Engineer: The surface our binder covers is a patch made mostly of loops on a cupin domain-containing protein from Hyphobacterium, possibly one domain of it.

Target: MKTKVSITEKHALFDERWSPKIIAGLDNYDVKIAKVEGEFVWHKHDDEDEFFLVTKGRLRLELEARDDVVLDEGEIYVVPAGLQHRPVALPYAEIMMIERRGVVNTGDAGHERAVIAKRL

Starting minibinder: MEEAIKELERKFLEVVGEMPEEQKKLMEEALGDYLAFIDKNSENPELTRAAILQFFLNSARSIRTLEQAEKFAAFAKGNLEFAKKRANQ

Structure prediction before any mutation:
């Protein structure tokens, strides 16, 4: 079930931007990595915190009614549930996210992030 | 960059082209509204277009039912409405 994972080797397997890939599971959470470039859209997660770690490059998290948070390599930030935010790569970053695995049935597949995360 | 955007657009159109007409329309309208906003309001429209196209492509690949397409379109609309409010502030 669980084996050692090299983040660097997993990043070598894809070139897509803004397309999170699952590289490990932790209880009912998925550990995901992504390549990001440019800016995304404002969004929030009503029922879960969202963990960000920058493994390469620099990411700015713009937050509703709060100061921006800039993450350099090796830094983390947890966006609390319900808080609108917009990730902005400066200009490129590789990130890790930890998110709760979606709740069952097809209803959840089209929700906030609406991304099928491919397992690598 | 322009070639990457065109490729993402082509892939998106291929995926939604296999959907029933109601689902296809919802997805195309949601994307079109978002792209129009980005073109007028983004500091870096090319990169933001690519990010949004990738997001819509990934989402379209996960949609199997009209209910899922409706939920996604509503989610996208809600996020766009928030972005419009912020751009006006």
């Amino acid at each position: 079930m669980k084996t050692k994972v090299s983040i660097t080797e997993k990043h070598a397997l894809f070139d897509e931007r803004w397309s999170p890939k699952i590289i490990a599971g932790l209880d009912n959470y998925d550990v995901k990595i992504a390549k990001v470039e440019g800016e995304f859209v404002w969004h929030k997660h009503d029922d879960e915190d969202e963990f960000f770690l920058v493994t390469k490059g620099r990411l700015r998290l713009e937050l509703e009614a709060r100061d921006d948070v800039v993450l350099d390599e090796g830094e983390i930030y947890v966006v609390p549930a319900g808080l609108q935010h917009r990730p902005v790569a400066l200009p490129y970053a590789e990130i890790m996210m930890i998110e709760r695995r979606g709740v069952v049935n097809t209803g959840d597949a089209g929700h906030e992030r609406a991304v099928i995360a491919k397992r690598l | 960059m322009e070639e990457a955007i065109k490729e993402l657009e082509r892939k998106f159109l291929e995926v939604v082209g296999e959907m029933p007409e109601e689902q296809k329309k919802l997805m195309e309208e949601a994307l079109g509204d978002y792209l129009a906003f980005i073109d007028k309001n983004s500091e870096n429209p090319e990169l933001t277009r690519a990010a949004i196209l990738q997001f819509f492509l990934n989402s379209a690949r996960s949609i199997r039912t009209l209910e899922q397409a409706e939920k996604f379109a509503a989610f996208a609309k809600g996020n766009l409405e928030f972005a419009k409010k912020r751009a006006n502030q």

What holds them together?

Analyst: Mainly the binder's third and fourth helices, which lie against the target's Trp18, Ser19, Glu39 to His43, and Val115. All structures here are computed, and effects on binding are inferred from how those models rate, with nothing measured.

Engineer: The first step puts Thr48Ile and Phe82Val into the binder. How does it fare?

Analyst: It comes out behind in the prediction, with no reliable placement. Thr48 hydrogen-bonds to the target's Glu39, which isoleucine's side chain cannot do, and valine offers less surface than Phe82 lays against the target's Trp42, Glu64 and Gln84. Either could matter.

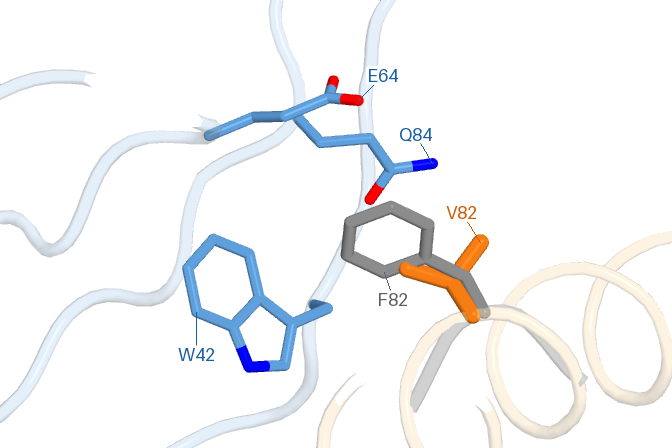
Phe82Val overlaid on the earlier pose near Trp42, Glu64 and Gln84, with the old side chain gray, the new orange and target residues blue. Only one of the repeated predictions is pictured each time, with dashes for its possible hydrogen bonds; the discussion ignores those that don't recur across predictions.

Engineer: What about Phe82Leu with Arg86Ala?

Analyst: Predicted affinity decreases, and the pose is uncertain. Both original side chains rest on the target's Trp42, so shrinking them may leave its ring poorly covered.

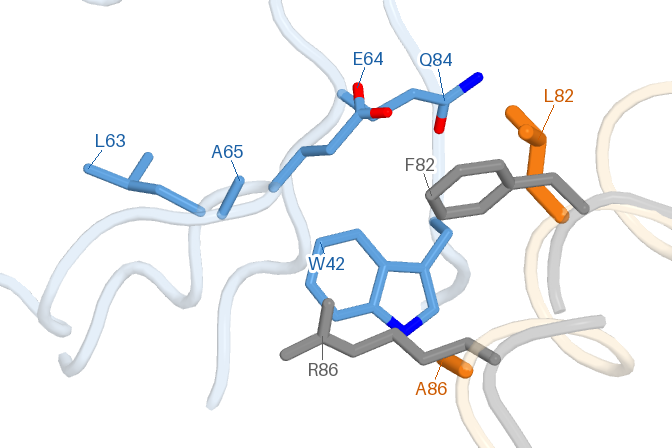
Phe82Leu and Arg86Ala overlaid on the earlier pose near Trp42, Glu64 and Gln84.

Engineer: And Gln54Glu with Asn79Ile?

Analyst: The pair scores below the start, without a dependable pose. Gln54 lies against the target's Trp18 and Ser19, and Asn79 against its Trp42 and His43. One mutation adds charge and the other removes a polar amide; their effects cannot be separated.

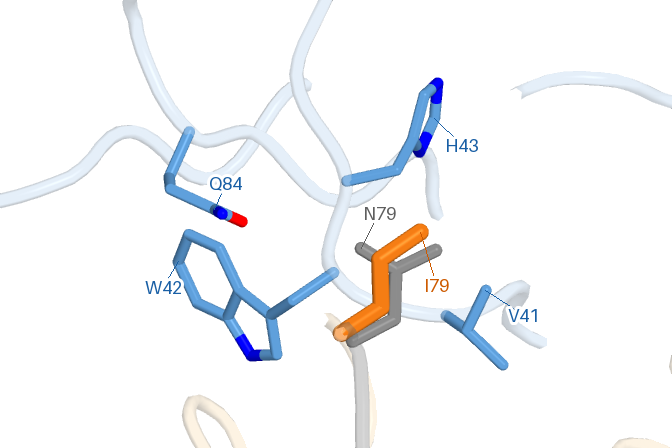
Asn79Ile overlaid on the earlier pose near Trp42, His43 and Gln84.

Engineer: How do Tyr34Arg and Phe55Leu do?

Analyst: They give a predicted loss, and the binder's position is unclear. Tyr34 covers the target's Val41, while Phe55 meets its Phe40 and Val115. A charged group and a smaller side chain may suit these nonpolar partners less well.

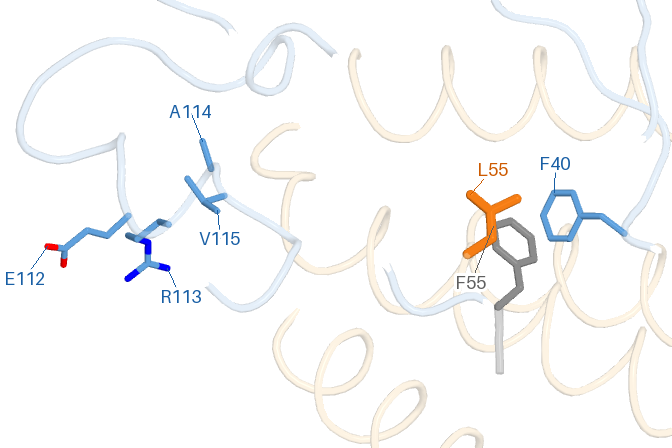
Phe55Leu near the target's Phe40 and Val115.

Engineer: Next come Glu18Gly and Asn58Asp.

Analyst: These come out ahead in the prediction, and the design carrying both becomes the current lead. Binder position 18 has no lasting contact either way. Asp58 keeps the hydrogen bond to the target's Ser19 but leaves its Val115. The pose shifts, and the binder's Phe75 loses the target's His111. A carboxylate may accept the serine's hydrogen bond better, though neither mutation is isolated.

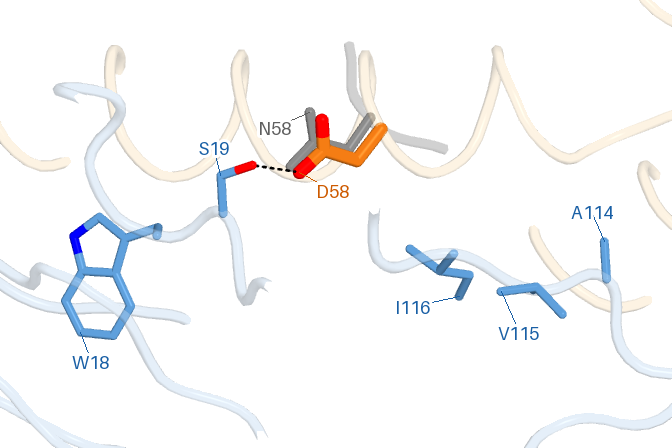
Asn58Asp near the target's Ser19 and Val115.

Engineer: What does Phe82His do by itself?

Analyst: It is computed to be unfavorable. Histidine keeps the contact with the target's Gln84 but loses Trp42 and Glu64. A smaller, more polar ring apparently cannot cover what phenylalanine does.

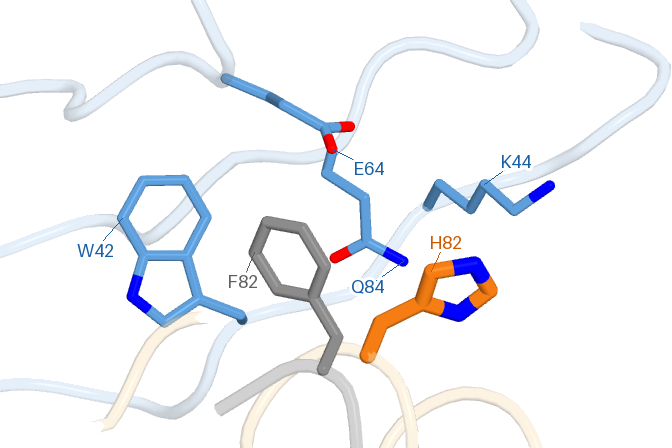
Phe82His near the target's Trp42, Glu64 and Gln84.

Engineer: And Ala76Val together with Arg86Lys?

Analyst: Predicted affinity increases, so both join the current lead. Lys86 lies against the target's Trp42 as arginine does, keeping a long, positive side chain beside the ring. Position 76 makes no regular contact before or after. The contacts do not explain the gain.

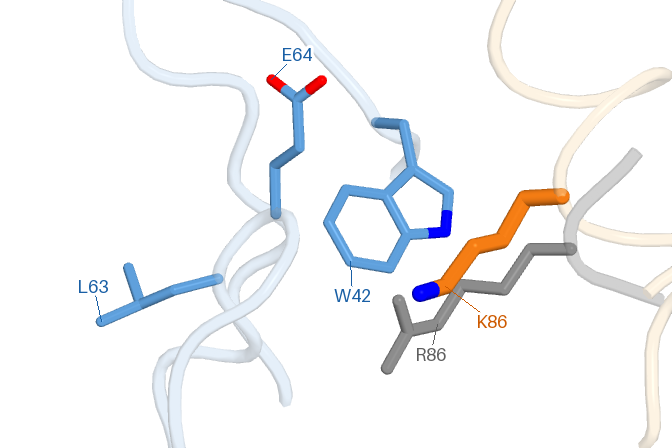
Arg86Lys near the target's Trp42 and Glu64.

Engineer: What happens with Ser59Ile and Ser62Gly?

Analyst: The result is a predicted loss. Ile59 gains only a glancing touch on the target's Glu112, while Gly62 gives up serine's contact with its Ile116. The binder's Asn79 also loses a hydrogen bond that the current lead makes to the target's Gln84. Glycine might loosen the helix too.

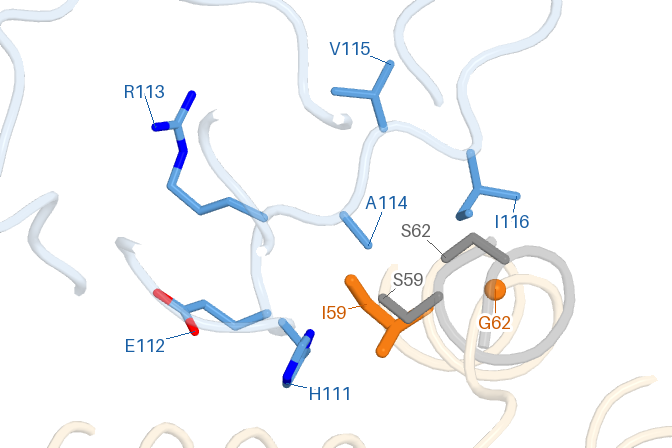
Ser59Ile and Ser62Gly near the target's Glu112 and Ile116.

Engineer: How about Ala74Asn, Phe75His and Phe82Leu at once?

Analyst: That scores far below the current lead, with no trustworthy pose. Ala74 has no regular target contact, and Phe75 only brushes the target's His43 and Lys44. Losing Phe82's ring beside Trp42 is a plausible cause, but the three mutations are confounded.

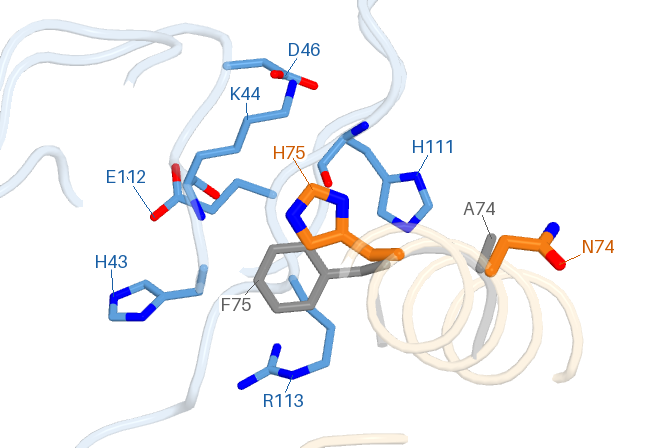
Phe75His and Ala74Asn overlaid on the earlier pose near His43 and Lys44.

Engineer: And Phe75Ser alone?

Analyst: It is computed to be favorable and is carried forward. Serine drops the faint contacts with the target's His43 and Lys44, while the binder's Ser62 gains contact with the target's Val115. Removing a bulky, little-used ring may let the binder settle better elsewhere.

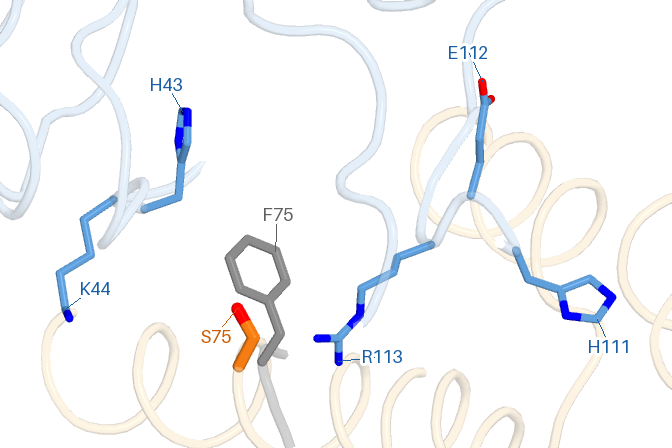
Phe75Ser near the target's His43 and Lys44.

Engineer: What do Ser42Asp and Phe82Ile bring?

Analyst: A large predicted loss, and an unresolved placement. The binder's Ser42 hydrogen-bonds to the target's Glu39, which aspartate would probably repel. Isoleucine also lacks the flat face that Phe82 presents to the target's Trp42.

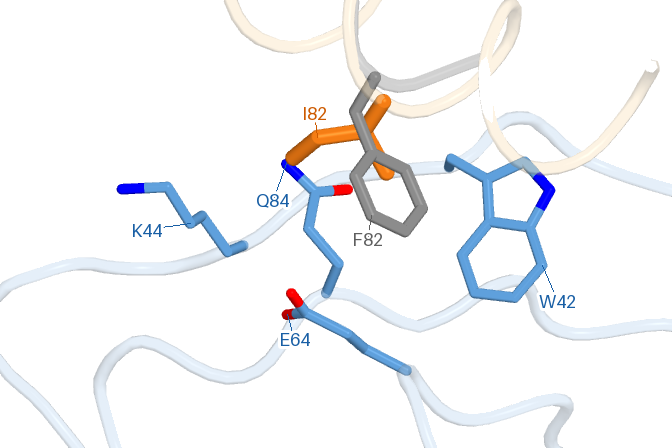
Phe82Ile overlaid on the earlier pose near Trp42, Glu64 and Gln84.

Engineer: Now Lys71Arg with Phe82Arg.

Analyst: Predicted affinity decreases sharply, and the pose is unreliable. Lys71 has no lasting contact to lose here. Arg82 could in principle pair with the target's Glu64, but nothing suggests that this makes up for the phenyl ring's contacts.

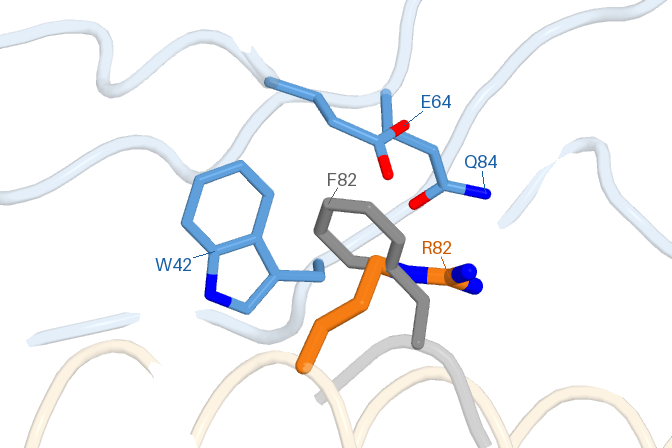
Phe82Arg near the target's Trp42, Glu64 and Gln84.

Engineer: Where do Gly17Ala, Tyr34Thr and Ser42Ala land?

Analyst: Above the current lead in the prediction, and all three are kept. Position 17 stays off the interface, though alanine generally stabilizes helices. Thr34 leaves the target's Val41, and Ala42 merely grazes its Glu39, losing the hydrogen bond. Other binder residues fill in: Ile38 meets Val41, Ile52 reaches the target's Phe40, and Glu43 forms a backbone hydrogen bond with Glu39. Smaller side chains may allow a closer fit, but no single mutation can take the credit.

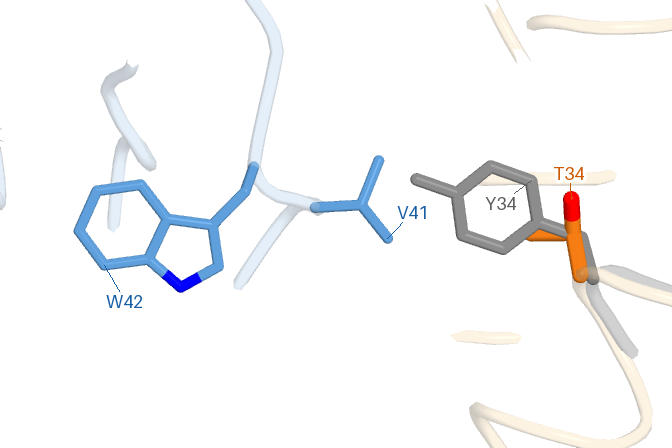
Tyr34Thr near the target's Val41 and Trp42.

Engineer: What about Phe82Ala alone?

Analyst: It comes out far behind in the prediction, with no convincing pose. A methyl group cannot span the target's Trp42, Glu64 and Gln84. With no other mutation involved, this points to the ring as an anchor.

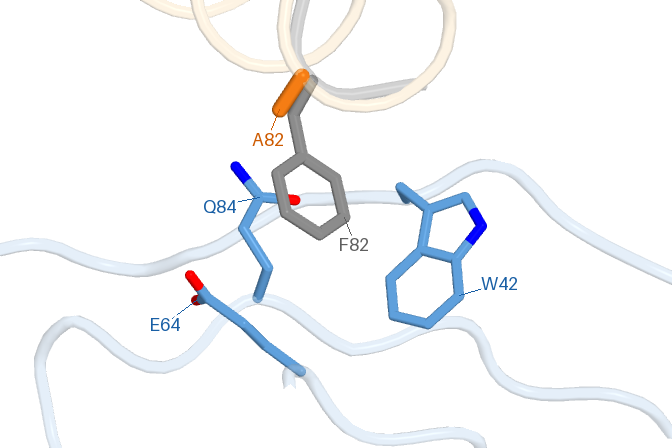
Phe82Ala overlaid on the earlier pose near Trp42, Glu64 and Gln84.

Engineer: And Ile52Tyr with Lys71Arg?

Analyst: They are computed to be strongly unfavorable. Tyr52 still meets the target's Phe40 and Val41, and position 71 goes from skimming its Gly107 to lying against Gly110 and Glu112. The binder's Leu47 gains the target's Gly38, but its Ala51 loses Phe40. Tyrosine's bulk may push that neighbor away.

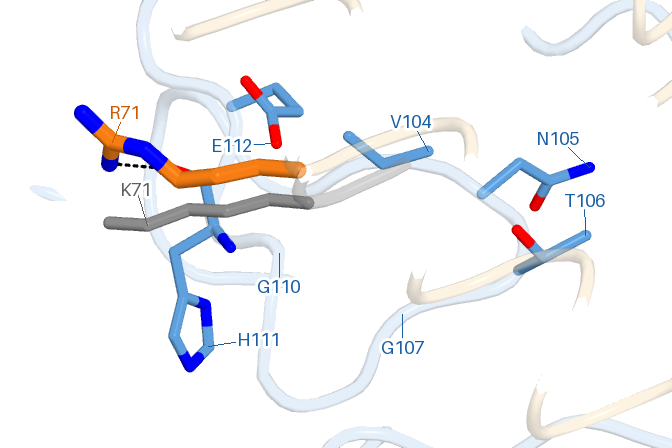
Lys71Arg near the target's Gly107, Gly110 and Glu112.

Engineer: What does Lys71Arg do on its own?

Analyst: It scores about level with the current lead and is not kept. One marginal contact, with the target's Gly107, gives way to another, with Glu112. That suggests Ile52Tyr drives the previous step's loss.

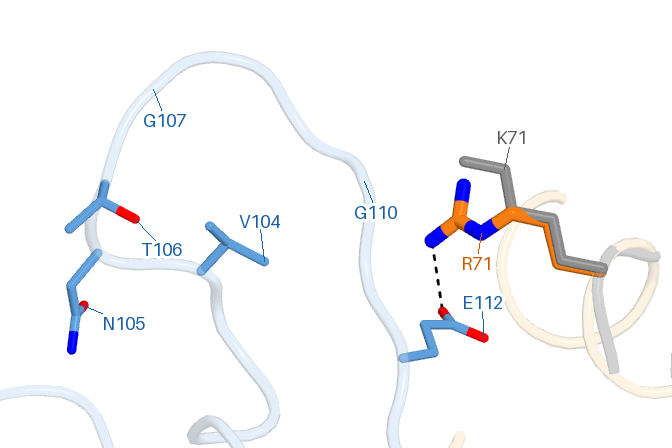
Lys71Arg near the target's Gly107 and Glu112.

Engineer: How do Ala51Lys and Glu67Ile fare?

Analyst: Predicted affinity decreases steeply, and the binder has no clear placement. Glu67 makes no regular contact, but Ala51 nestles against the target's Trp18 and Phe40. A long, charged lysine probably fits badly there, although Ile67 could contribute.

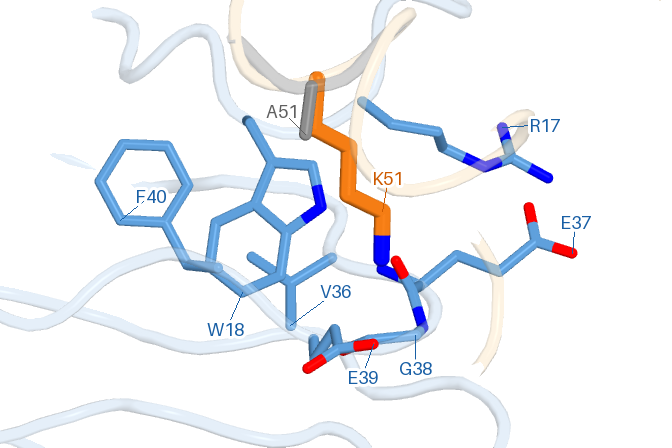
Ala51Lys overlaid on the earlier pose near Trp18 and Phe40.

Engineer: And Ala51Tyr?

Analyst: This is a large predicted loss, with the pose again in doubt. An aromatic ring might seem suited to the target's Trp18 and Phe40, yet both larger replacements fare poorly, which suggests there is little room beyond alanine's methyl.

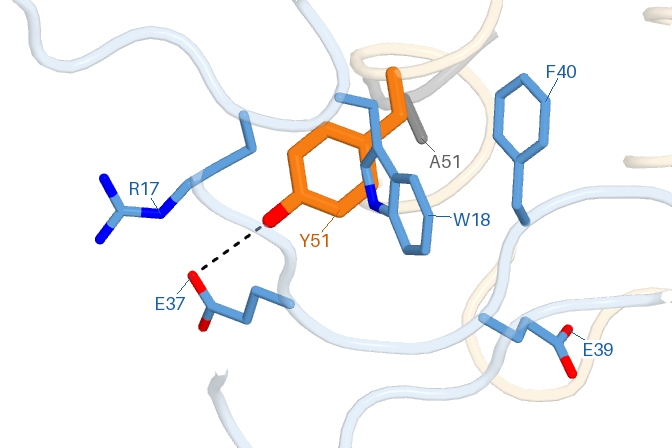
Ala51Tyr near the target's Trp18 and Phe40.

Engineer: Which design is best overall?

Analyst: The one combining Gly17Ala, Glu18Gly, Tyr34Thr, Ser42Ala, Asn58Asp, Phe75Ser, Ala76Val and Arg86Lys. It comes out far ahead of the start in the prediction, with a confidently modelled interface.

Final sequence: MEEAIKELERKFLEVVAGMPEEQKKLMEEALGDTLAFIDKNAENPELTRAAILQFFLDSARSIRTLEQAEKFAASVKGNLEFAKKKANQ

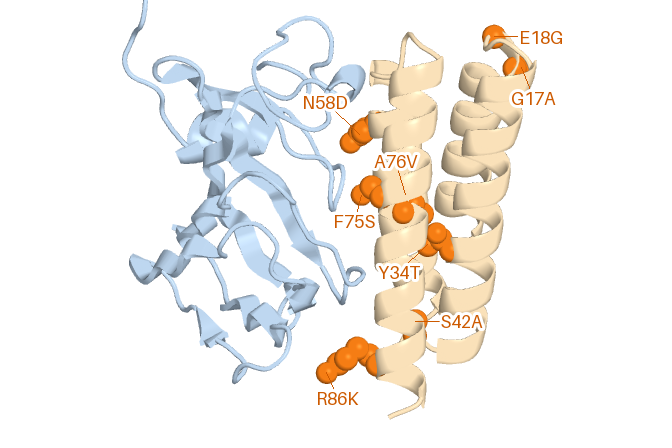
The final complex, with the target pale blue, the binder pale orange and side chains that differ from the start as orange spheres.

Engineer: So what does this target want from a binder?

Analyst: The predictions favor covering its aromatic residues with closely fitting side chains. The target's Trp42 takes the binder's Phe82, flanked by Asn79, Ala83 and Lys86. The target's Trp18 and Phe40 take a small Ala51, while the binder's nonpolar Ile38, Ile52 and Phe55 cover Phe40 and Val41.

The favored design also has hydrogen bonds from binder to target: Thr48 to Glu39, Asp58 to Ser19, Asn79 to Gln84, and Ser62 to the backbone of Ile116, plus backbone bonds linking Glu43 and Asn44 with Glu39. None is tested in isolation.

At binder position 75, the predictions prefer serine to a large ring. They argue against replacing Phe82, against enlarging Ala51 and, less directly, against tyrosine in place of Ile52.